# Computed effects of mutations in a minibinder against a DUF2622 domain-containing protein

## The site and the starting design

The target is a DUF2622 domain-containing protein from Enterobacterales; the sequence shown may be one domain of it. The site poses a mixed chemical problem. Its nonpolar side chains, Leu20, Ile71 and Leu73, are scattered among charges of both signs: Asp12, Glu14 and Asp17 in one loop, and Lys24, Lys27, Glu69 and Lys70 on helices. A binder must cover the nonpolar spots while giving the charged and polar groups suitable partners.

The binder is a 65-residue minibinder. It meets the target through a strand residue (Met11), a loop (residues 22 to 30) and the first helix (from about residue 35 to 50). All structures were modelled, and the effects of the mutations were likewise computed from scores of the interface, not measured by experiment.

Target sequence: MPEFTVRVELSDPENADYVLLTQKMEKEGFKKEINGLKGKYILPLAEFNYHTETKGHKEVIELAFSIAEKITLNPAILVTEVKNRAWKGLERL

Starting binder sequence, the first baseline: DDPDELLWAVMIIRDRNGRVISTPRSKRGMTRAELEAARERLEEDREEAYGPVEIILLARPVAAQ

A model of the two together, with the target as the first chain:
């Protein structure tokens, strides 16, 4: 199943803007968590994981952008299709 | 007057107690029509979380630079 890392940059974000972003992204199937060997980890602020069998990176970014536009002016979004990921310092659930 | 005039913008979003909850900023020039449409989207989207909000739009022409 294809997996995507989605990073959303809000212009001059307050903490409340990222809370609102997270709530709306999660309603559309984006997750703040990723699975590692030792359990689930919380992604950094403004990053999300997305699993889909039917969408490519172009469809994923359009969905994420439509959400972010409700929250801020001119959001910037990067979508990367995951082959492998590594992390340090993420909080475990 | 000029519908194609591009503006730099900051919005100041306040809850009903006057507390600033967000200050989104444009990253490109936007027309006044685009900014008004954005104001409406931001107001509607915030209402669920905060109730009615006030948005103050501060804008200046890109060409003034």
């Amino acid at each position: 199943m294809p997996e995507f890392t989605v990073r959303v940059e809000l212009s001059d974000p307050e903490n409340a803007d990222y809370v609102l972003l997270t709530q709306k992204m999660e309603k559309e199937g984006f997750k703040k968590e990723i699975n590692g060997l030792k359990g689930k980890y919380i992604l950094p602020l403004a990053e999300f994981n997305y699993h889909t069998e039917t969408k490519g990176h172009k469809e994923v970014i359009e969905l994420a952008f439509s959400i972010a536009e409700k929250i801020t002016l001119n959001p910037a979004i990067l979508v990367t299709e995951v082959k492998n990921r590594a992390w340090k310092g993420l909080e475990r659930l | 007057d000029d519908p194609d005039e591009l503006l730099w913008a900051v919005m100041i979003i306040r809850d009903r107690n006057g507390r600033v909850i967000s200050t989104p900023r444009s990253k490109r020039g936007m027309t006044r029509a685009e900014l008004e449409a954005a104001r409406e989207r931001l107001e509607e989207d915030r209402e669920e979380a905060y109730g009615p909000v006030e948005i103050i739009l501060l804008a200046r022409p890109v060409a003034a630079q």

## P24L/A49P

The variant P24L/A49P is predicted to bind more weakly than the baseline, which was kept. In the baseline, the binder's loop residue Pro24 packed against target Thr72 and Leu73, while Ala49, on the helix, only grazed target Leu20. The variant's interface was not modelled reliably, so the fate of these contacts is unknown. Proline is a poor fit within a helix, and A49P may have disturbed the helix that carries much of the interface, but the share of each mutation cannot be separated.

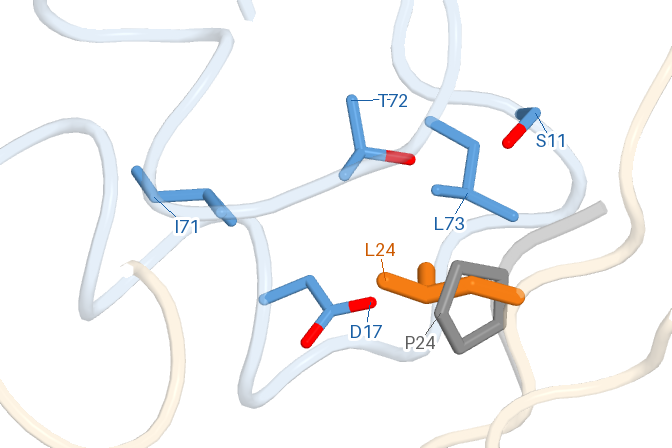
Close-up of P24L, laid onto the earlier design's pose, with the old side chain in gray, the new one in orange and target residues Ser11, Asp17, Ile71, Thr72 and Leu73 in blue. The close-ups each come from a single predicted structure, whose polar contacts are dashed; only those that persist from model to model count as bonds in the text.

## R28Q

For R28Q, computed binding was about unchanged, and the baseline was retained. Arg28 lies in the binder's loop and used its backbone, not its side chain, to hydrogen-bond with target Asn74. No trustworthy pose was obtained for Gln28. A likely reason for the neutral result is that the exchanged side chain had no listed role in the interface.

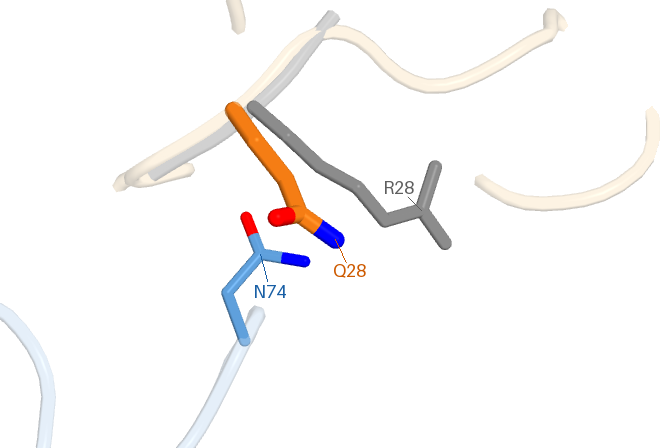
Close-up of R28Q beside target Asn74.

## S22M/M30K

The double variant S22M/M30K comes out behind the baseline in the prediction and was not carried forward. Both residues sit in the binder's loop. Ser22 hydrogen-bonded to target Asp17, and Met30 packed on target Leu73. The changes put a nonpolar side chain where a polar one had served an acidic residue, and a charged one where a nonpolar one had covered a leucine. Both swaps plausibly mismatch their surroundings, although the variant's own contacts could not be modelled with confidence.

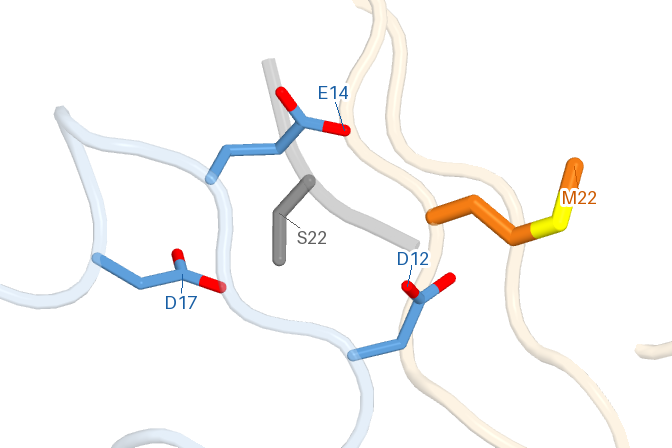
Close-up of S22M, laid onto the earlier design's pose, near target Asp12, Glu14 and Asp17.

## R46A/Y50M

R46A/Y50M is computed to be unfavorable, so the baseline stood. Arg46, on the binder's helix, had several roles: a salt bridge with target Asp17, packing on Leu20 and Ile71, and a side-chain hydrogen bond to the backbone of Ile71. Tyr50, further along, made only marginal contact with target Ala16. Alanine is too short and nonpolar to replace those arginine interactions, which probably accounts for at least part of the loss. The variant's pose was uncertain, and Y50M was not tested alone.

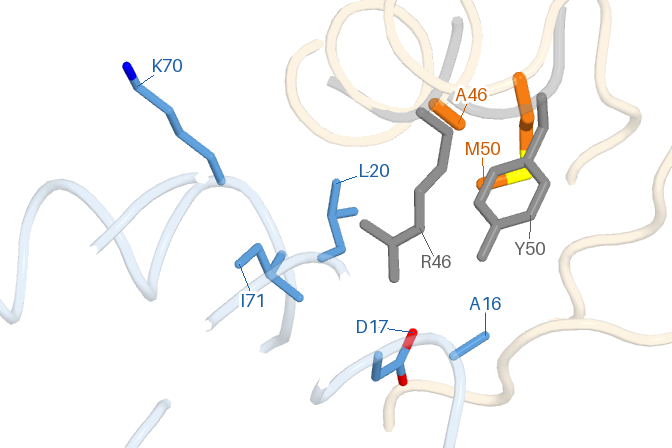
Close-up of R46A and Y50M, laid onto the earlier design's pose, with target Ala16, Asp17, Leu20, Lys70 and Ile71.

## P24Q/R41N

Predicted binding is weaker for P24Q/R41N than for the baseline, which remained in place. The loop residue Pro24 packed on target Thr72 and Leu73; Arg41, on the helix, lay at the edge of contact with target Glu69 and Lys70. Glutamine is polar and may suit the leucine less well than proline. That remains tentative, because the new interface was not confidently placed and R41N was made at the same time.

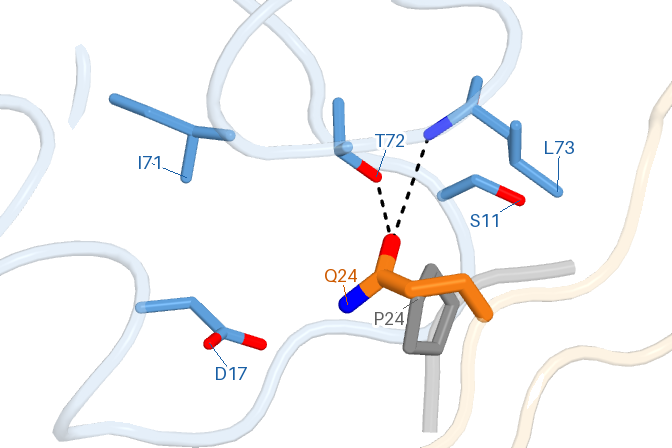
Close-up of P24Q near target Ser11, Asp17, Ile71, Thr72 and Leu73.

## L42F

L42F is predicted to bind much more tightly, and it became the new baseline. Leu42, on the binder's helix, packed on target Ile71 alone. Phe42 reached across Lys70, Ile71, Thr72 and Leu73. The larger aromatic side chain probably gains by covering more of this partly nonpolar surface. In the loop, the Thr23 side chain exchanged a hydrogen bond to target Asp12 for one to the backbone of Glu14, and Pro24 came to pack on Asp12.

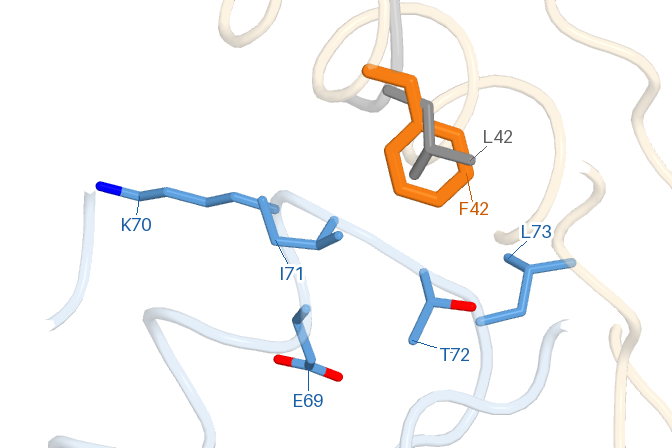
Close-up of L42F against target Glu69, Lys70, Ile71, Thr72 and Leu73.

## F42I/A49E

Against the Phe42 baseline, F42I/A49E is predicted to bind far more weakly, and it was set aside. Ile42 kept contact with target Ile71 and Thr72 but no longer packed on Lys70 or Leu73. Glu49, also on the helix, packed on target Leu20, which Ala49 had only brushed. New contacts appeared elsewhere, including a hydrogen bond from binder Ser22 to target Asp17, yet they did not rescue the prediction. The smaller, non-aromatic side chain at position 42 is a plausible contributor, as is a charged group placed against a leucine; the pair does not tell them apart.

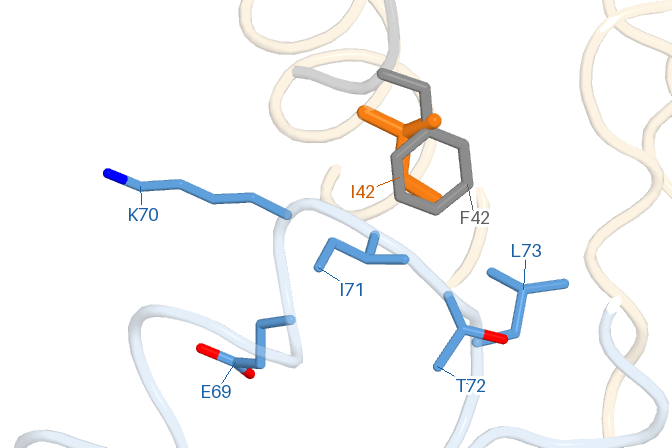
Close-up of F42I with target Glu69, Lys70, Ile71, Thr72 and Leu73.

## R46Y/Y50W

Computed binding drops sharply with R46Y/Y50W, and the baseline was unchanged. In that baseline, Arg46 packed on target Leu20 and Ile71 and hydrogen-bonded through its side chain to the backbone of Lys70 and Ile71. Tyr50 hydrogen-bonded to target Asp17. No dependable pose was available for the variant. Tyrosine lacks arginine's positive charge and tryptophan lacks tyrosine's hydroxyl, so both polar roles may have been compromised; which mattered more is unresolved.

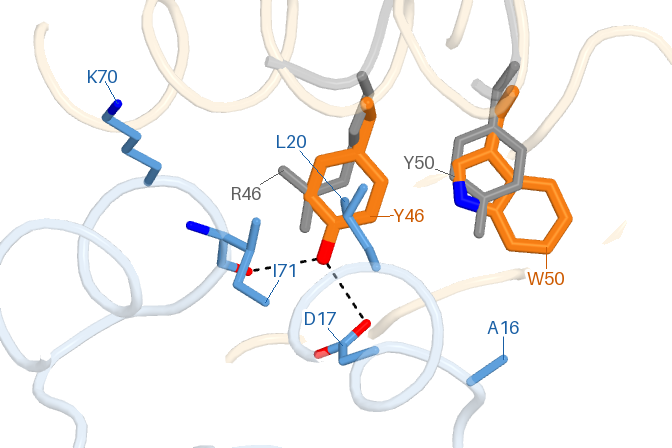
Close-up of R46Y and Y50W near target Ala16, Asp17, Leu20, Lys70 and Ile71.

## S26T/R46Y

S26T/R46Y also falls far behind the baseline in the prediction, and was dropped. Here R46Y was paired with a small change in the loop, where Ser26 only skimmed target Leu73 and Asn74. Threonine differs from serine by one methyl group, so the loss of Arg46 is the likelier cause, though not an isolated one. Again, the modelled contacts were too uncertain to follow.

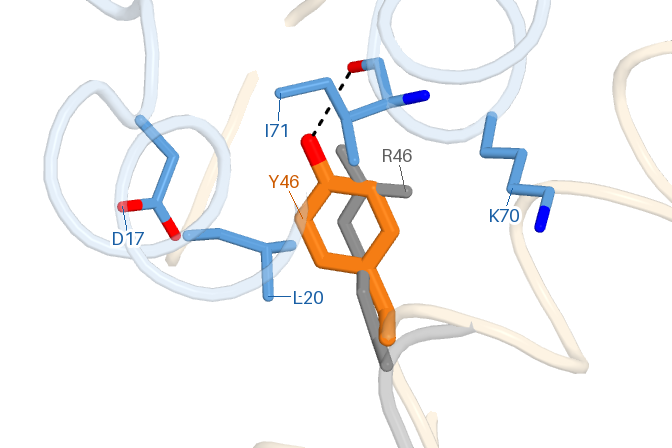
Close-up of R46Y with target Asp17, Leu20, Lys70 and Ile71.

## F42Y

F42Y, a single mutation, is predicted to bind more weakly than the baseline, which was kept. Tyr42 still packed on target Lys70, Thr72 and Leu73, and its side chain gained hydrogen bonds to the backbone of Glu69, Thr72 and Leu73. Its packing on Ile71 disappeared, however. Nearby, Arg41 lost a hydrogen bond to the backbone of Glu69, Asp45 its salt bridge with Lys24, and Arg46 its packing on Ile71. The added hydroxyl may fit this partly nonpolar surface at the expense of neighboring contacts.

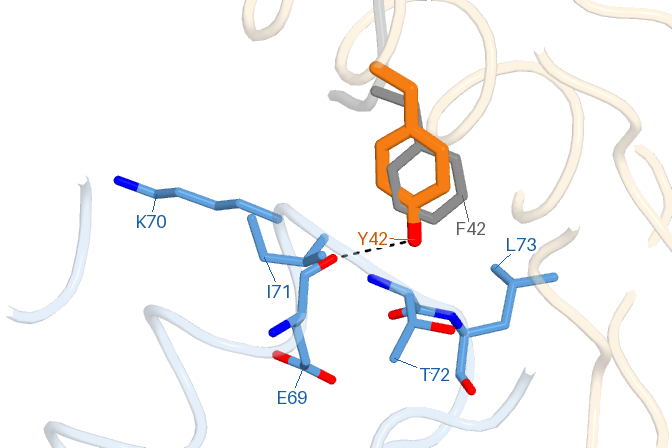
Close-up of F42Y against target Glu69, Lys70, Ile71, Thr72 and Leu73.

## E43R/D45A

E43R/D45A is computed to be favorable, and both mutations entered the baseline. Residue 43, on the helix, had no lasting contact with the target before or after the change. Asp45 had made a salt bridge with target Lys24 and packed on Lys24 and Lys70; Ala45 kept the packing on Lys70 and the backbone hydrogen bond to Lys24. Elsewhere, Arg46 gained a salt bridge with target Asp17. The contacts do not clearly explain why losing the Lys24 salt bridge was tolerated, and the gain belongs to the pair.

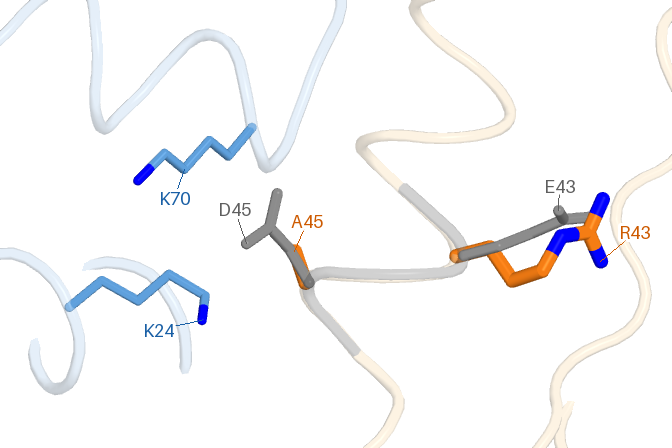
Close-up of D45A and E43R near target Lys24 and Lys70.

## M11W/K27Y

With M11W/K27Y, predicted binding is much weaker, and the baseline was preserved. On the binder's strand, Trp11 packed on target Leu73 just as Met11 had. In the loop, Lys27 had packed on target Ser11 and Asn74 and formed a backbone hydrogen bond to Asn74. Tyr27 packed on Leu73 and Asn74 without that bond, and the backbone hydrogen bond from Arg25 to Ser11 was also lost. The bulkier side chains may have shifted the loop, but the trial does not show which was responsible.

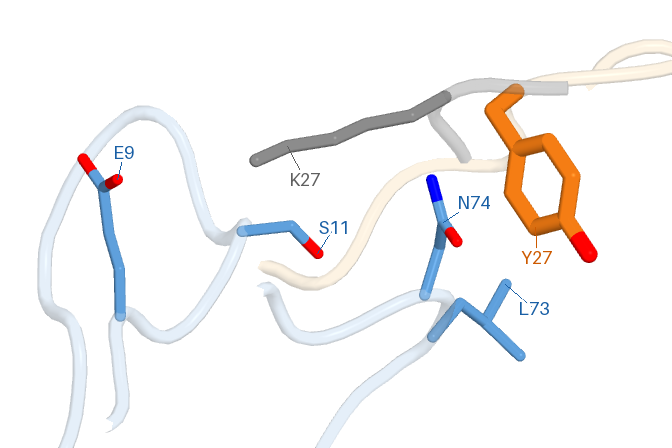
Close-up of K27Y with target Glu9, Ser11, Leu73 and Asn74.

## E48R

E48R alone comes out behind in the prediction, so the baseline was not altered. On the helix, Glu48 formed a salt bridge with target Lys27. Arg48 had no stable contact with the target. The charge reversal offers a simple reason: two positively charged side chains should repel where opposite charges had attracted.

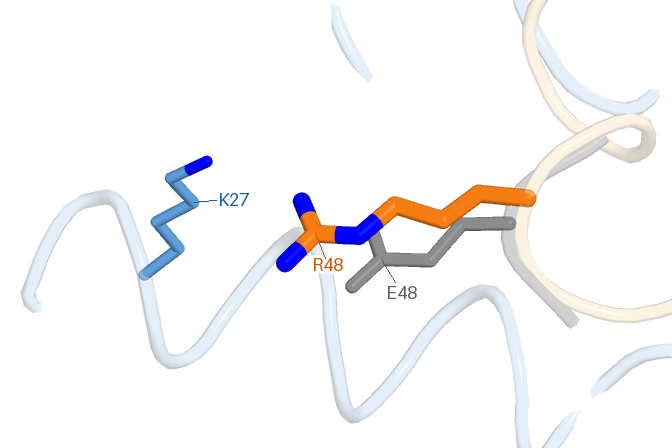
Close-up of E48R facing target Lys27.

## M11L/L35A

The variant M11L/L35A is predicted to bind more weakly and was not adopted. Leu11, on the strand, still packed on target Leu73. Leu35, near the start of the helix, had packed on the same leucine, but Ala35 made no steady contact. Lost nonpolar coverage from the smaller alanine is a reasonable explanation, though M11L may also have contributed.

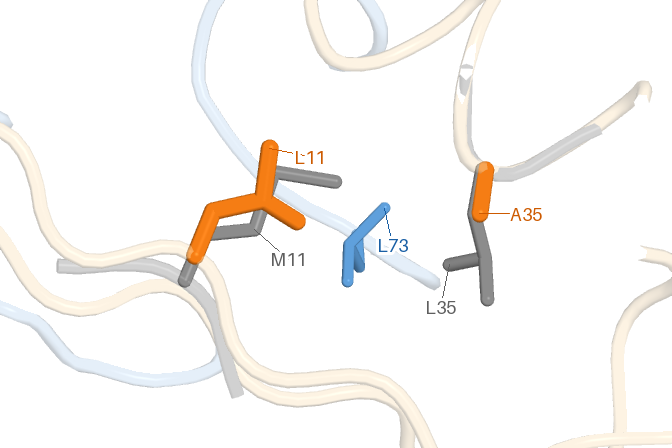
Close-up of M11L and L35A around target Leu73.

## L35T/R46S

Computed binding goes down markedly for L35T/R46S, leaving the baseline in force. Thr35 lost the packing on target Leu73. Ser46 retained only a slight touch on target Leu20, in place of arginine's salt bridge with Asp17, packing on Leu20 and Ile71, and hydrogen bond to the Ile71 backbone. Arg25 gained a salt bridge with target Asp12, but this did not offset the predicted loss. Serine is probably too short to take over arginine's roles, while L35T may add to the damage.

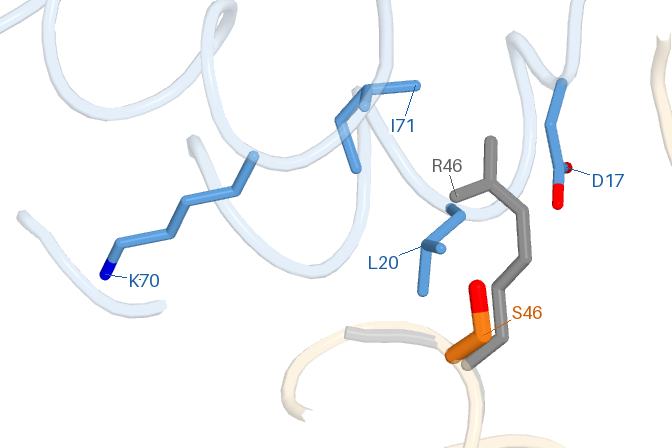
Close-up of R46S with target Asp17, Leu20, Lys70 and Ile71.

## W8L/R25V

W8L/R25V is predicted to bind more tightly, and both mutations became part of the baseline. Residue 8, on the strand, had no steady target contact in either form. In the loop, Val25 kept the backbone hydrogen bond to target Ser11 and added packing on Pro13, a sensible match between nonpolar side chains. Tyr50 gained a hydrogen bond to target Asp17, while Arg46 lost its salt bridge there. The separate contribution of W8L is unknown.

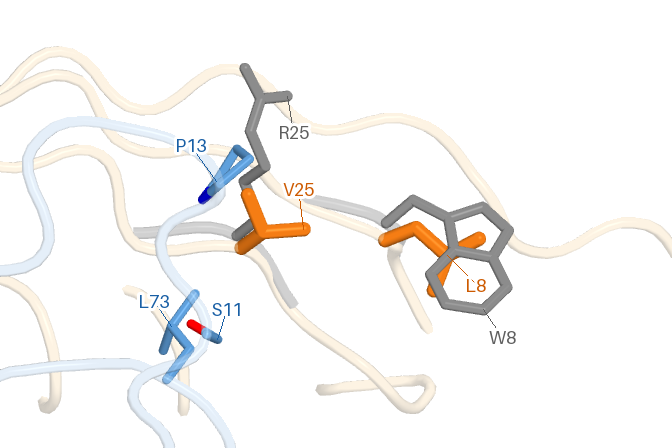
Close-up of R25V and W8L with target Ser11, Pro13 and Leu73.

## T23K/A45Q

T23K/A45Q is computed to be strongly unfavorable, and the baseline was retained. Lys23, in the loop, kept the backbone hydrogen bond to target Asp12 but lost the threonine side chain's bond to the Glu14 backbone. On the helix, Gln45 bonded to target Lys24 through its side chain and still packed on Lys70. New polar contacts included salt bridges from Arg46 to Asp17 and from Glu48 to Lys24. Against these, Val25 lost Pro13, Pro24 lost Thr72 and Tyr50 lost Asp17. The longer side chains may have disturbed the close fit, but the two effects cannot be divided.

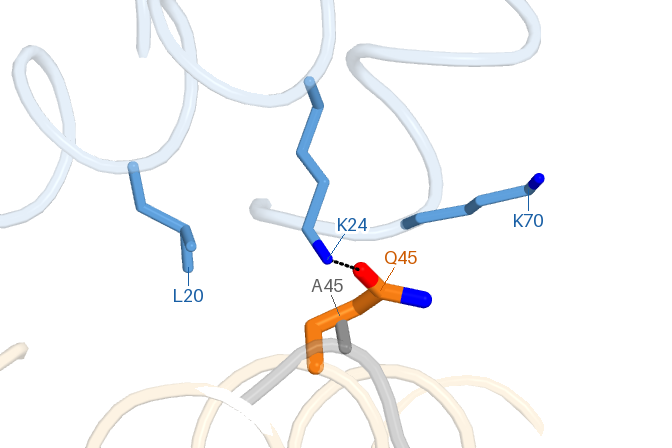
Close-up of A45Q near target Leu20, Lys24 and Lys70.

## The final design

The best design overall was the W8L/R25V variant, which also carries L42F and E43R/D45A. It is predicted to bind far more tightly than the starting design, and its interface was modelled with confidence.

Final binder sequence: DDPDELLLAVMIIRDRNGRVISTPVSKRGMTRAELEAARERFREAREEAYGPVEIILLARPVAAQ

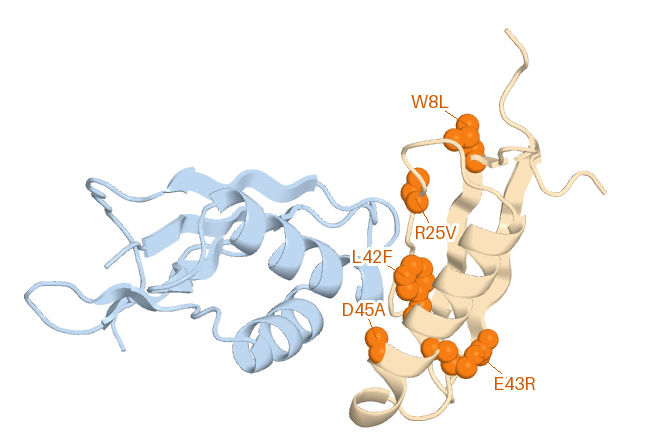
The whole final complex, with the target in pale blue, the binder in pale orange and the side chains that differ from the start shown as orange spheres.

## What this target wants from a binder

The predictions favor a large, purely nonpolar aromatic side chain at binder position 42, over target Lys70, Ile71, Thr72 and Leu73. Phenylalanine came out ahead of leucine and tyrosine in single changes; isoleucine also fell behind, but together with A49E. At position 46 they favor arginine, which combines charge, hydrogen bonding and reach beside Asp17, Leu20 and Ile71. Alanine, tyrosine and serine all accompanied weaker predicted binding, always alongside a second mutation.

An acidic side chain at position 48 suits target Lys27, and reversing its charge is best avoided. Around target Leu73, the predictions favor keeping Leu35, Pro24 and Met30 nonpolar, though every test there was a double change. Small Ala45 and nonpolar Val25 appeared in improved pairs, so their individual value is likely but unproven. In the loop, Thr23 and Lys27 seem worth keeping, with the same reservation, while position 28 tolerated a new side chain because, it seems, its backbone makes the contact. Added polar contacts did not reliably improve the prediction when established packing was lost.